# Mutating a minibinder against a spore coat protein U domain

The target, a spore coat protein U domain-containing protein from Alphaproteobacteria: MQLSKVAALALIASCPSLLSVSRAAAVSECSISGTLADWGENSTADIDLTSGGSCQLPIKIRGTVSGSDISQKPSHGKLKRLNLSTFEYKAKAKYKGSDTFAIKATGQGPTASGTSVITVHATIK

The starting minibinder, 83 residues long: SLEIEIKKNYVEVRVNGQTFRFYKEDGYFTADEVEDFVSRVLKRVKSPLVILGVNAFIEGNEIVYNLWFDDGRTVMLVKPLPQ

The two are predicted to dock like this:
């Protein structure tokens, strides 16, 4: 283990970087809950958002994601893939009620490999 | 606040004014290594936050990591593949 404490103030201040810089992003337009699954297992997630709102949906299965796609399109919104592990659902304006869609993901984790279908149930208010 | 970055040869976590780094000469950090390091830092500083998992994928010449925590937040980190 290489855990180092560094007094950060002077050492980090002026690094011009040819590197990608990462930052934390928060999903602010919806609440998400659901059960965790492993590769090869199907799971569900529940989201709660307002009409016309958007929800970013990361694939929360540990390991390497090797593929993903939309396996069931929503009826009252739009679903698009932002990248291999992240999708975005946008509910139709003025619609209040429920919607259902699904994402199919393939990957390799510490304990299993395979394909998982994540079914998402949206409550739109 | 918690800040996480991945640089050429290290993963960096900044929390409570402290900076922690995990160095790896080849610059290849697995999802499990990122998760383990972040978990150890959070425990070291006695943060109530718990990391629940990390996954990764390659897109073009970059590796993308997604981290998720028990308070529902997610973090995405992007790093060029090592040469």
């Amino acid at each position: 283990m290489q855990l180092s404490k560094v007094a950060a103030l002077a050492l980090i201040a002026s690094c011009p970087s040819l590197l990608s810089v990462s930052r934390a992003a928060a999903v602010s337009e919806c609440s998400i809950s659901g059960t965790l699954a492993d590769w090869g297992e199907n799971s569900t997630a529940d989201i709660d958002l307002t009409s016309g709102g958007s929800c970013q949906l990361p694939i929360k299965i540990r390991g390497t994601v090797s593929g993903s796609d939309i396996s069931q399109k929503p009826s009252h919104g739009k679903l698009k893939r932002l990248n291999l592990s992240t999708f975005e659902y946008k509910a139709k304006a003025k619609y209040k009620g429920s919607d259902t869609f699904a994402i199919k993901a393939t990957g390799q984790g510490p304990t299993a490999s395979g394909t998982s279908v994540i079914t998402v149930h949206a409550t739109i208010k | 606040s918690l800040e996480i970055e991945i640089k050429k040869n290290y993963v960096e976590v900044r929390v409570n004014g402290q900076t922690f780094r995990f160095y790896k000469e080849d610059g290849y950090f697995t999802a499990d290594e990122v998760e383990d390091f972040v978990s150890r830092v959070l425990k070291r500083v006695k943060s109530p936050l718990v990391i629940l998992g990390v996954n990764a994928f390659i897109e073009g010449n970059e590796i993308v990591y997604n981290l998720w925590f028990d308070d529902g937040r997610t973090v995405m980190l992007v790093k060029p593949l090592p040469q």

The site centres on the target's I59–G63 loop and the following strand residues, T64 and V65, with target N83–S85 alongside. Binder strand 4 pairs with this site through backbone hydrogen bonds, flanked by helix 1 and strand 5. Below, residues belong to the binder unless marked as the target's. All structures and outcomes here are computed predictions, and real binding may differ.

## Around the target's R62 loop

G53 on strand 4 only grazes target R62. What does G53E do? The design ranks far lower than the starting sequence, and its placement on the target becomes uncertain. Despite the complementary charge, there may be no room for glutamate.

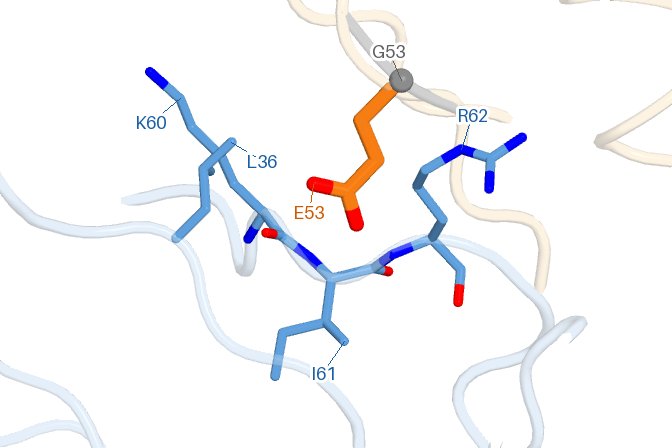
G53E laid onto the parent's pose, with the old residue gray, the new one orange, and target L36 and K60–R62 blue. These views use one predicted model apiece and draw its polar contacts as dashes; some don't hold up in repeat predictions, and the text doesn't count them.

R44 on helix 1 makes no lasting target contact. Does reversing its charge with R44D matter? The rank hardly moves. The pose shifts, but aspartate finds no steady partner either.

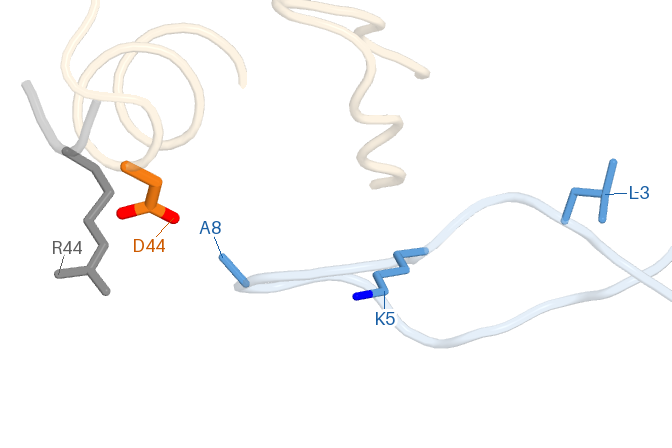
R44D with target L3, K5 and A8.

A31 rests against target G63, D32 forms a salt bridge with target R62, and L77 has no steady contact. How does A31R/D32N/L77M fare? It is expected to hurt badly, leaving no reliable pose. Adding a positive charge and removing a negative one near target R62 may be responsible, though no mutation is isolated.

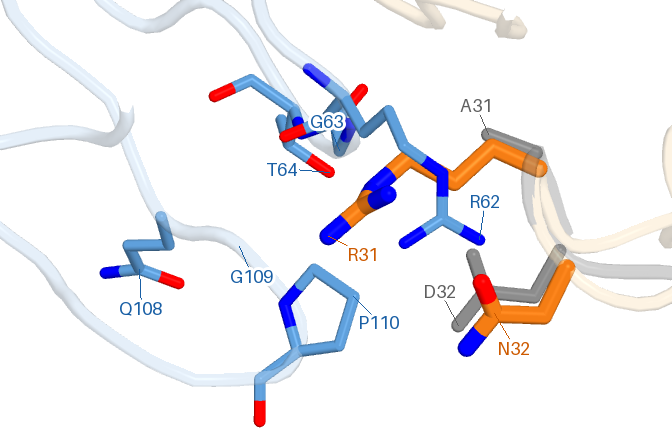
A31R/D32N laid onto the parent's pose, with target R62–T64 and Q108–P110.

## Strands 4 and 5

A56 pairs its backbone with target G63 and V65, while T19 and Y23 lack steady contacts. What follows from T19I/Y23H/A56Q? This design ranks higher and becomes the parent sequence. Q56 keeps the pairing and also lies against target T64, hydrogen-bonding to it. As the only changed residue at the interface, it is the likeliest contributor, but it is not tested alone.

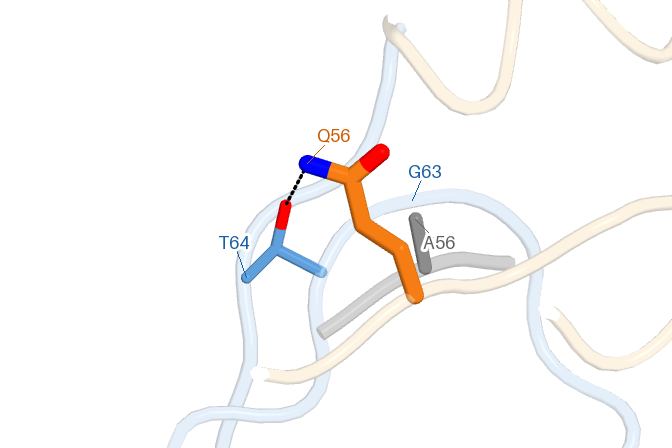
A56Q with target G63 and T64.

W68 on strand 5 lies across target K60, I61 and R62. What is the effect of W68V? The rank falls sharply, and the binder cannot be placed with confidence. Valine probably covers too little of the loop.

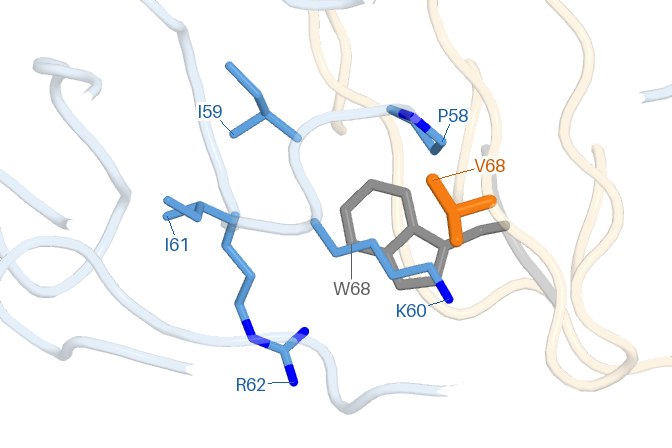
W68V with target P58–R62.

N55 hydrogen-bonds to the backbone of target I59 and I61 and touches target R62 and V65. Y10 brushes target L19, and K7 has no steady partner. Where does K7D/Y10F/N55D rank? Far lower, with no dependable pose. N55D is a plausible cause, since aspartate cannot donate hydrogen bonds to backbone carbonyls, but the other mutations may contribute.

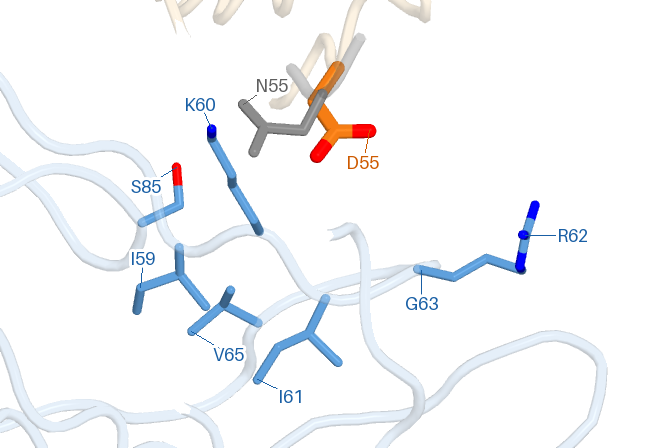
N55D with target I59–G63, V65 and S85.

What if W68Y sets a different aromatic ring against target K60–R62? It too is expected to hurt greatly, and no convincing complex forms. Together with the valine result, this suggests that the loop needs the size and shape of tryptophan's double ring.

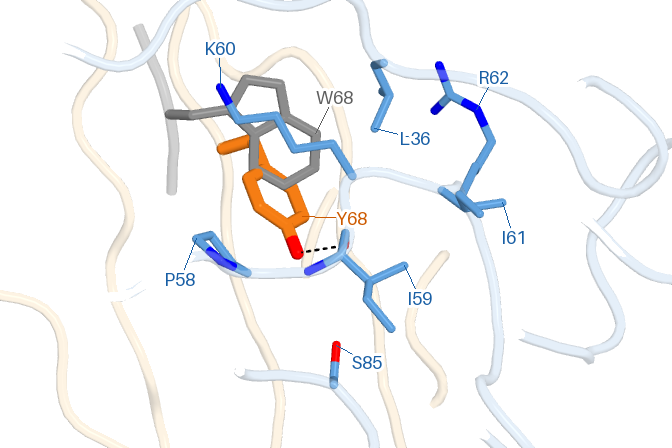
W68Y with target L36, P58–R62 and S85.

Q56 meets target T64 with its side chain and target G63 and V65 with its backbone. How does Q56R compare? It ranks lower. The backbone pairing survives but the contacts with target T64 vanish, which supports a role for the glutamine side chain.

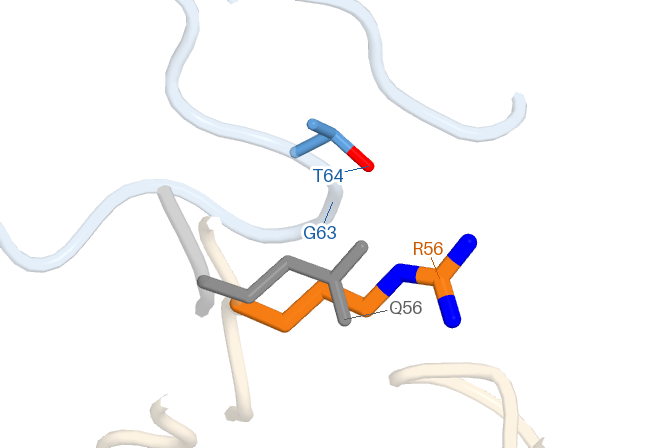
Q56R with target G63 and T64.

## Helix 1 and the rim

Y28 and N61 sit in loops and I63 on strand 5, all without steady target contacts. What comes of Y28D/N61G/I63V? It ranks about level, so the parent sequence stays. The replacements do not engage the target either.

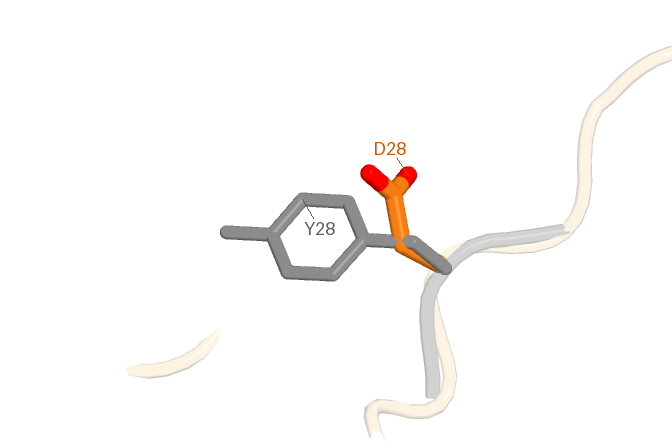
Y28D with the parent laid onto the new pose and no target residue near enough to draw.

E35 on helix 1 forms a salt bridge with target R62. What does E35R do? It is expected to hurt. Two positive side chains now lie close together, and trading attraction for repulsion probably costs this parent sequence.

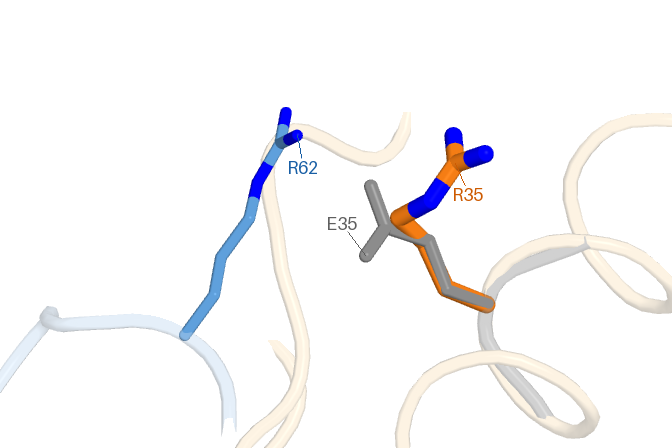
E35R with target R62, the parent laid onto the new pose.

E5 rests on target S22, E12 skims target L19 and S20, and V54 pairs its backbone with target G63. How does E5Q/E12V/V54D fare? It ranks much lower. In the shifted pose, Q5 and V12 have no steady contacts, while D54 keeps the backbone bond. A charge on the pairing strand may be costly, but its effect cannot be separated from the others.

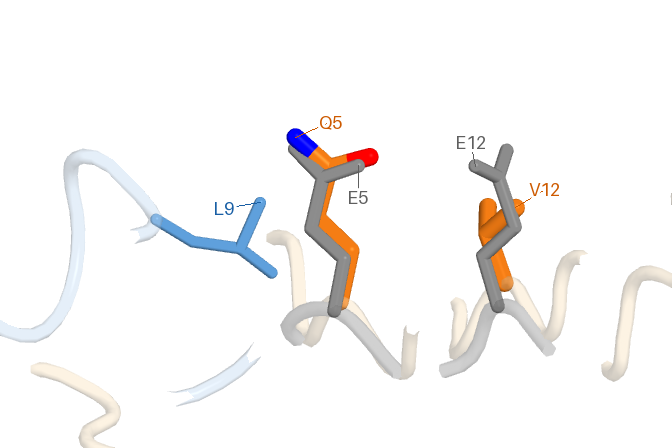
E5Q/E12V with target L9, the parent laid onto the new pose.

What happens when E5S alone shortens the strand 1 residue touching target S22? Little change is expected, and it is not kept. Serine just reaches target V21 and S22, so glutamate's contact seems dispensable.

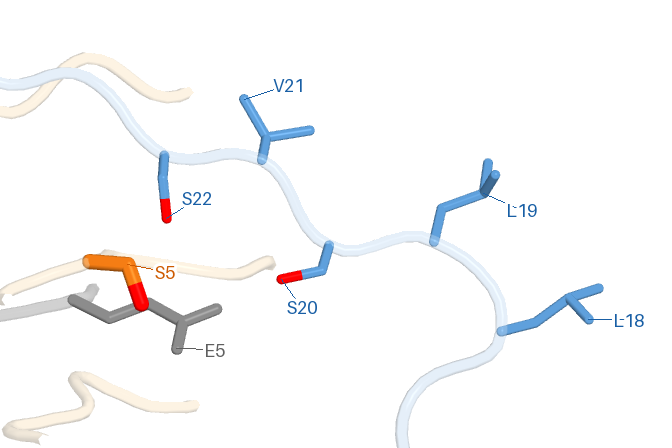
E5S with target L18–S22.

## The target's N83–S85 patch and the binder's sheet

F57 on strand 4 lies against target V65, N83, L84 and S85. What does F57S bring? It is expected to help, and the design becomes the parent sequence. Serine still touches target V65 and L84 and adds a hydrogen bond to target S85. As the pose shifts, V64 meets target N83, and N66 reaches target P58 and the backbone of target S85. The smaller side chain may let strand 5 settle closer.

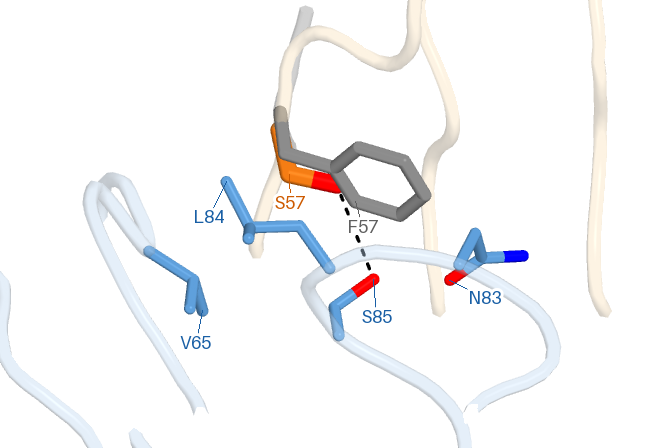
F57S with target V65 and N83–S85.

H23 on strand 3 has no steady target contact. Does restoring tyrosine with H23Y matter? The rank is essentially unchanged, and H23 stays. Tyrosine also lacks a partner, suggesting that Y23H added little earlier.

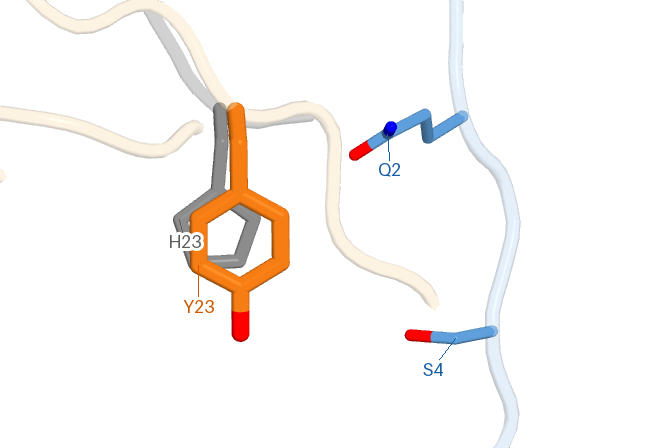
H23Y with target Q2 and S4, the parent laid onto the new pose.

V54 pairs with target G63, E59 touches target N83 and hydrogen-bonds to the backbone of target L84, and V78 grazes target V21. Where does V54I/E59K/V78A land? It ranks lower. I54 keeps the pairing, A78 loses contact, and K59 bonds to the backbone of target L82 instead. That exchange may be unfavorable, though any of the mutations could be responsible.

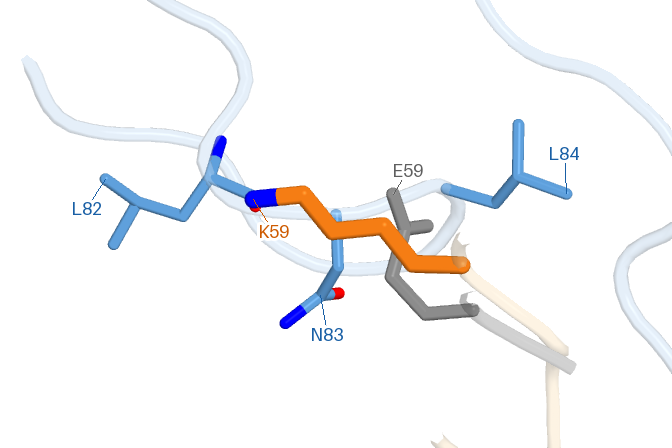
E59K with target L82–L84.

## The R62 loop and its outskirts

D32 on helix 1 now only brushes target P110. What does the bulkier D32W do? It is expected neither to help nor to hurt, and is not kept. Tryptophan finds no lasting contact, so its extra surface apparently goes unused.

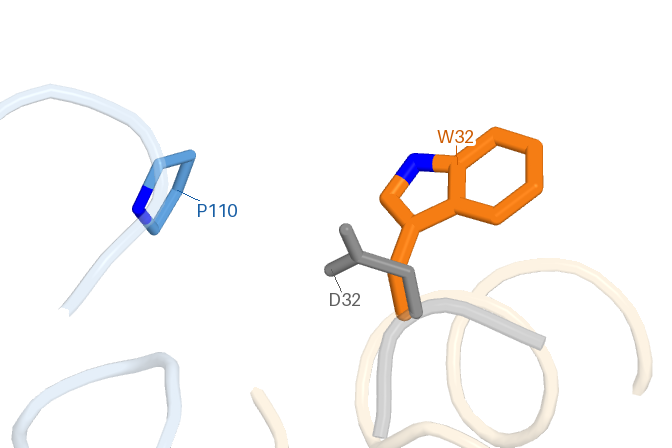
D32W with target P110.

E35 still forms its salt bridge with target R62. How does E35R fare in a parent sequence carrying S57? This time it ranks about the same, and E35 stays. The like charges are again close, so the local contacts do not explain the difference. Perhaps the contacts gained with F57S make the bridge less important.

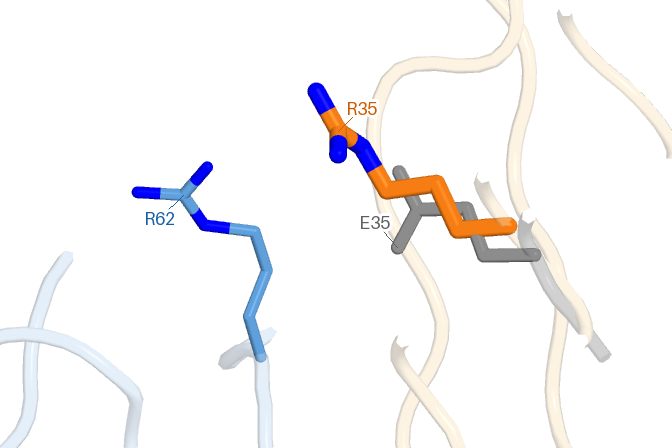
E35R with target R62.

K7, in a loop, lightly touches target S20. What is the effect of K7L? The rank holds steady, and the parent sequence is retained. Leucine loses a contact that probably contributed little.

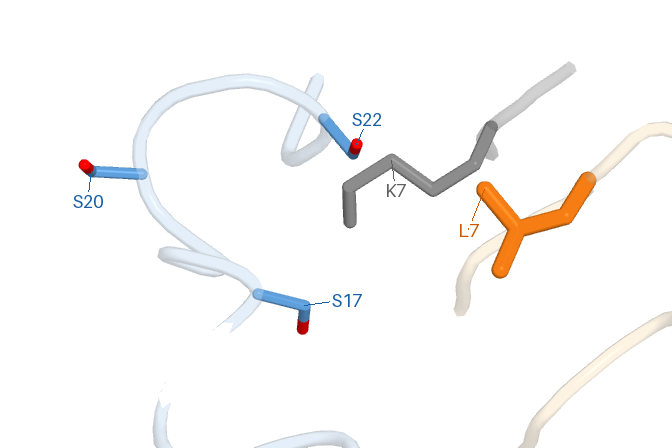
K7L with target S17, S20 and S22.

N55 bonds to the backbone of target I59 and I61, E59 engages target N83 and L84, and E5 now has no steady contact. What follows from E5D/N55H/E59D? The design ranks far lower. D59 keeps its partners and D5 has none. H55 gains contacts, including a hydrogen bond to target S85, but loses the bond to target I61, while Q56 slips off target T64. Histidine may fit the loop poorly, although it is not tested alone.

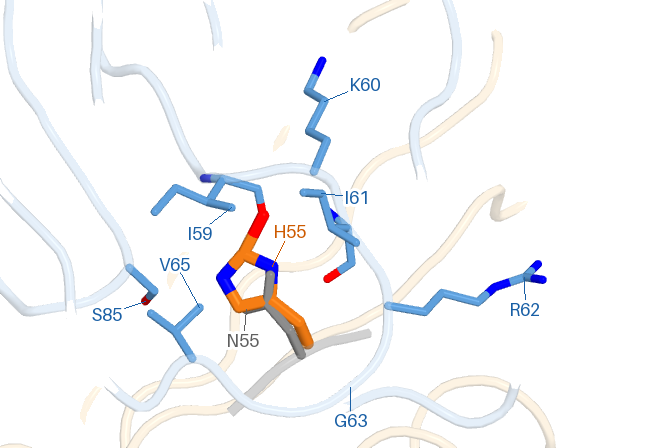
N55H with target I59–G63, V65 and S85.

## The whole interface

The best design carries T19I/Y23H/A56Q/F57S, ranks far higher than the start and has a confidently predicted interface.

Its sequence: SLEIEIKKNYVEVRVNGQIFRFHKEDGYFTADEVEDFVSRVLKRVKSPLVILGVNQSIEGNEIVYNLWFDDGRTVMLVKPLPQ

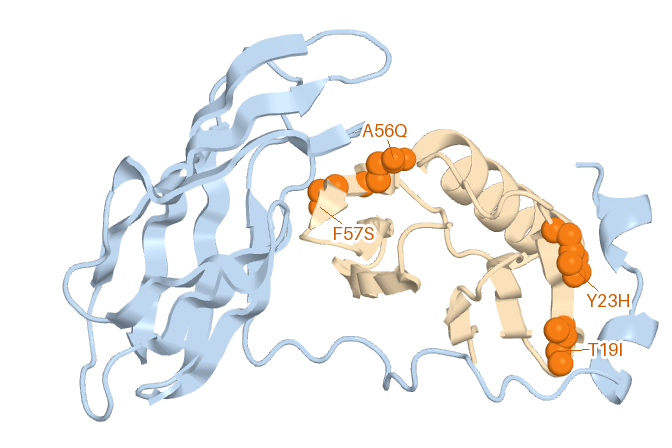
The final complex, with the target pale blue, the binder pale orange and side chains that differ from the start as orange spheres.

The predictions favor a strand whose backbone, at positions 54 and 56, pairs with target G63 and V65. Along it they favor polar side chains that fit their partners: asparagine at 55 for the backbone of target I59 and I61, glutamine at 56 for target T64, a small serine at 57 for target S85, and probably glutamate at 59 for target N83 and L84. On the neighboring strand, they favor tryptophan at 68 across target K60–R62, supported by V64 against target N83 and by N66 bonding to target S85 and T86. Glutamate at 35 complements target R62, though its value depends on the rest of the sequence.

The predictions argue against glutamate at 53, a smaller residue at 68 and arginine at 56. Less certainly, because these come with other mutations, they disfavor aspartate at 54 and replacing N55. Mutations confined to the rim, or to positions away from the target, are expected to change little.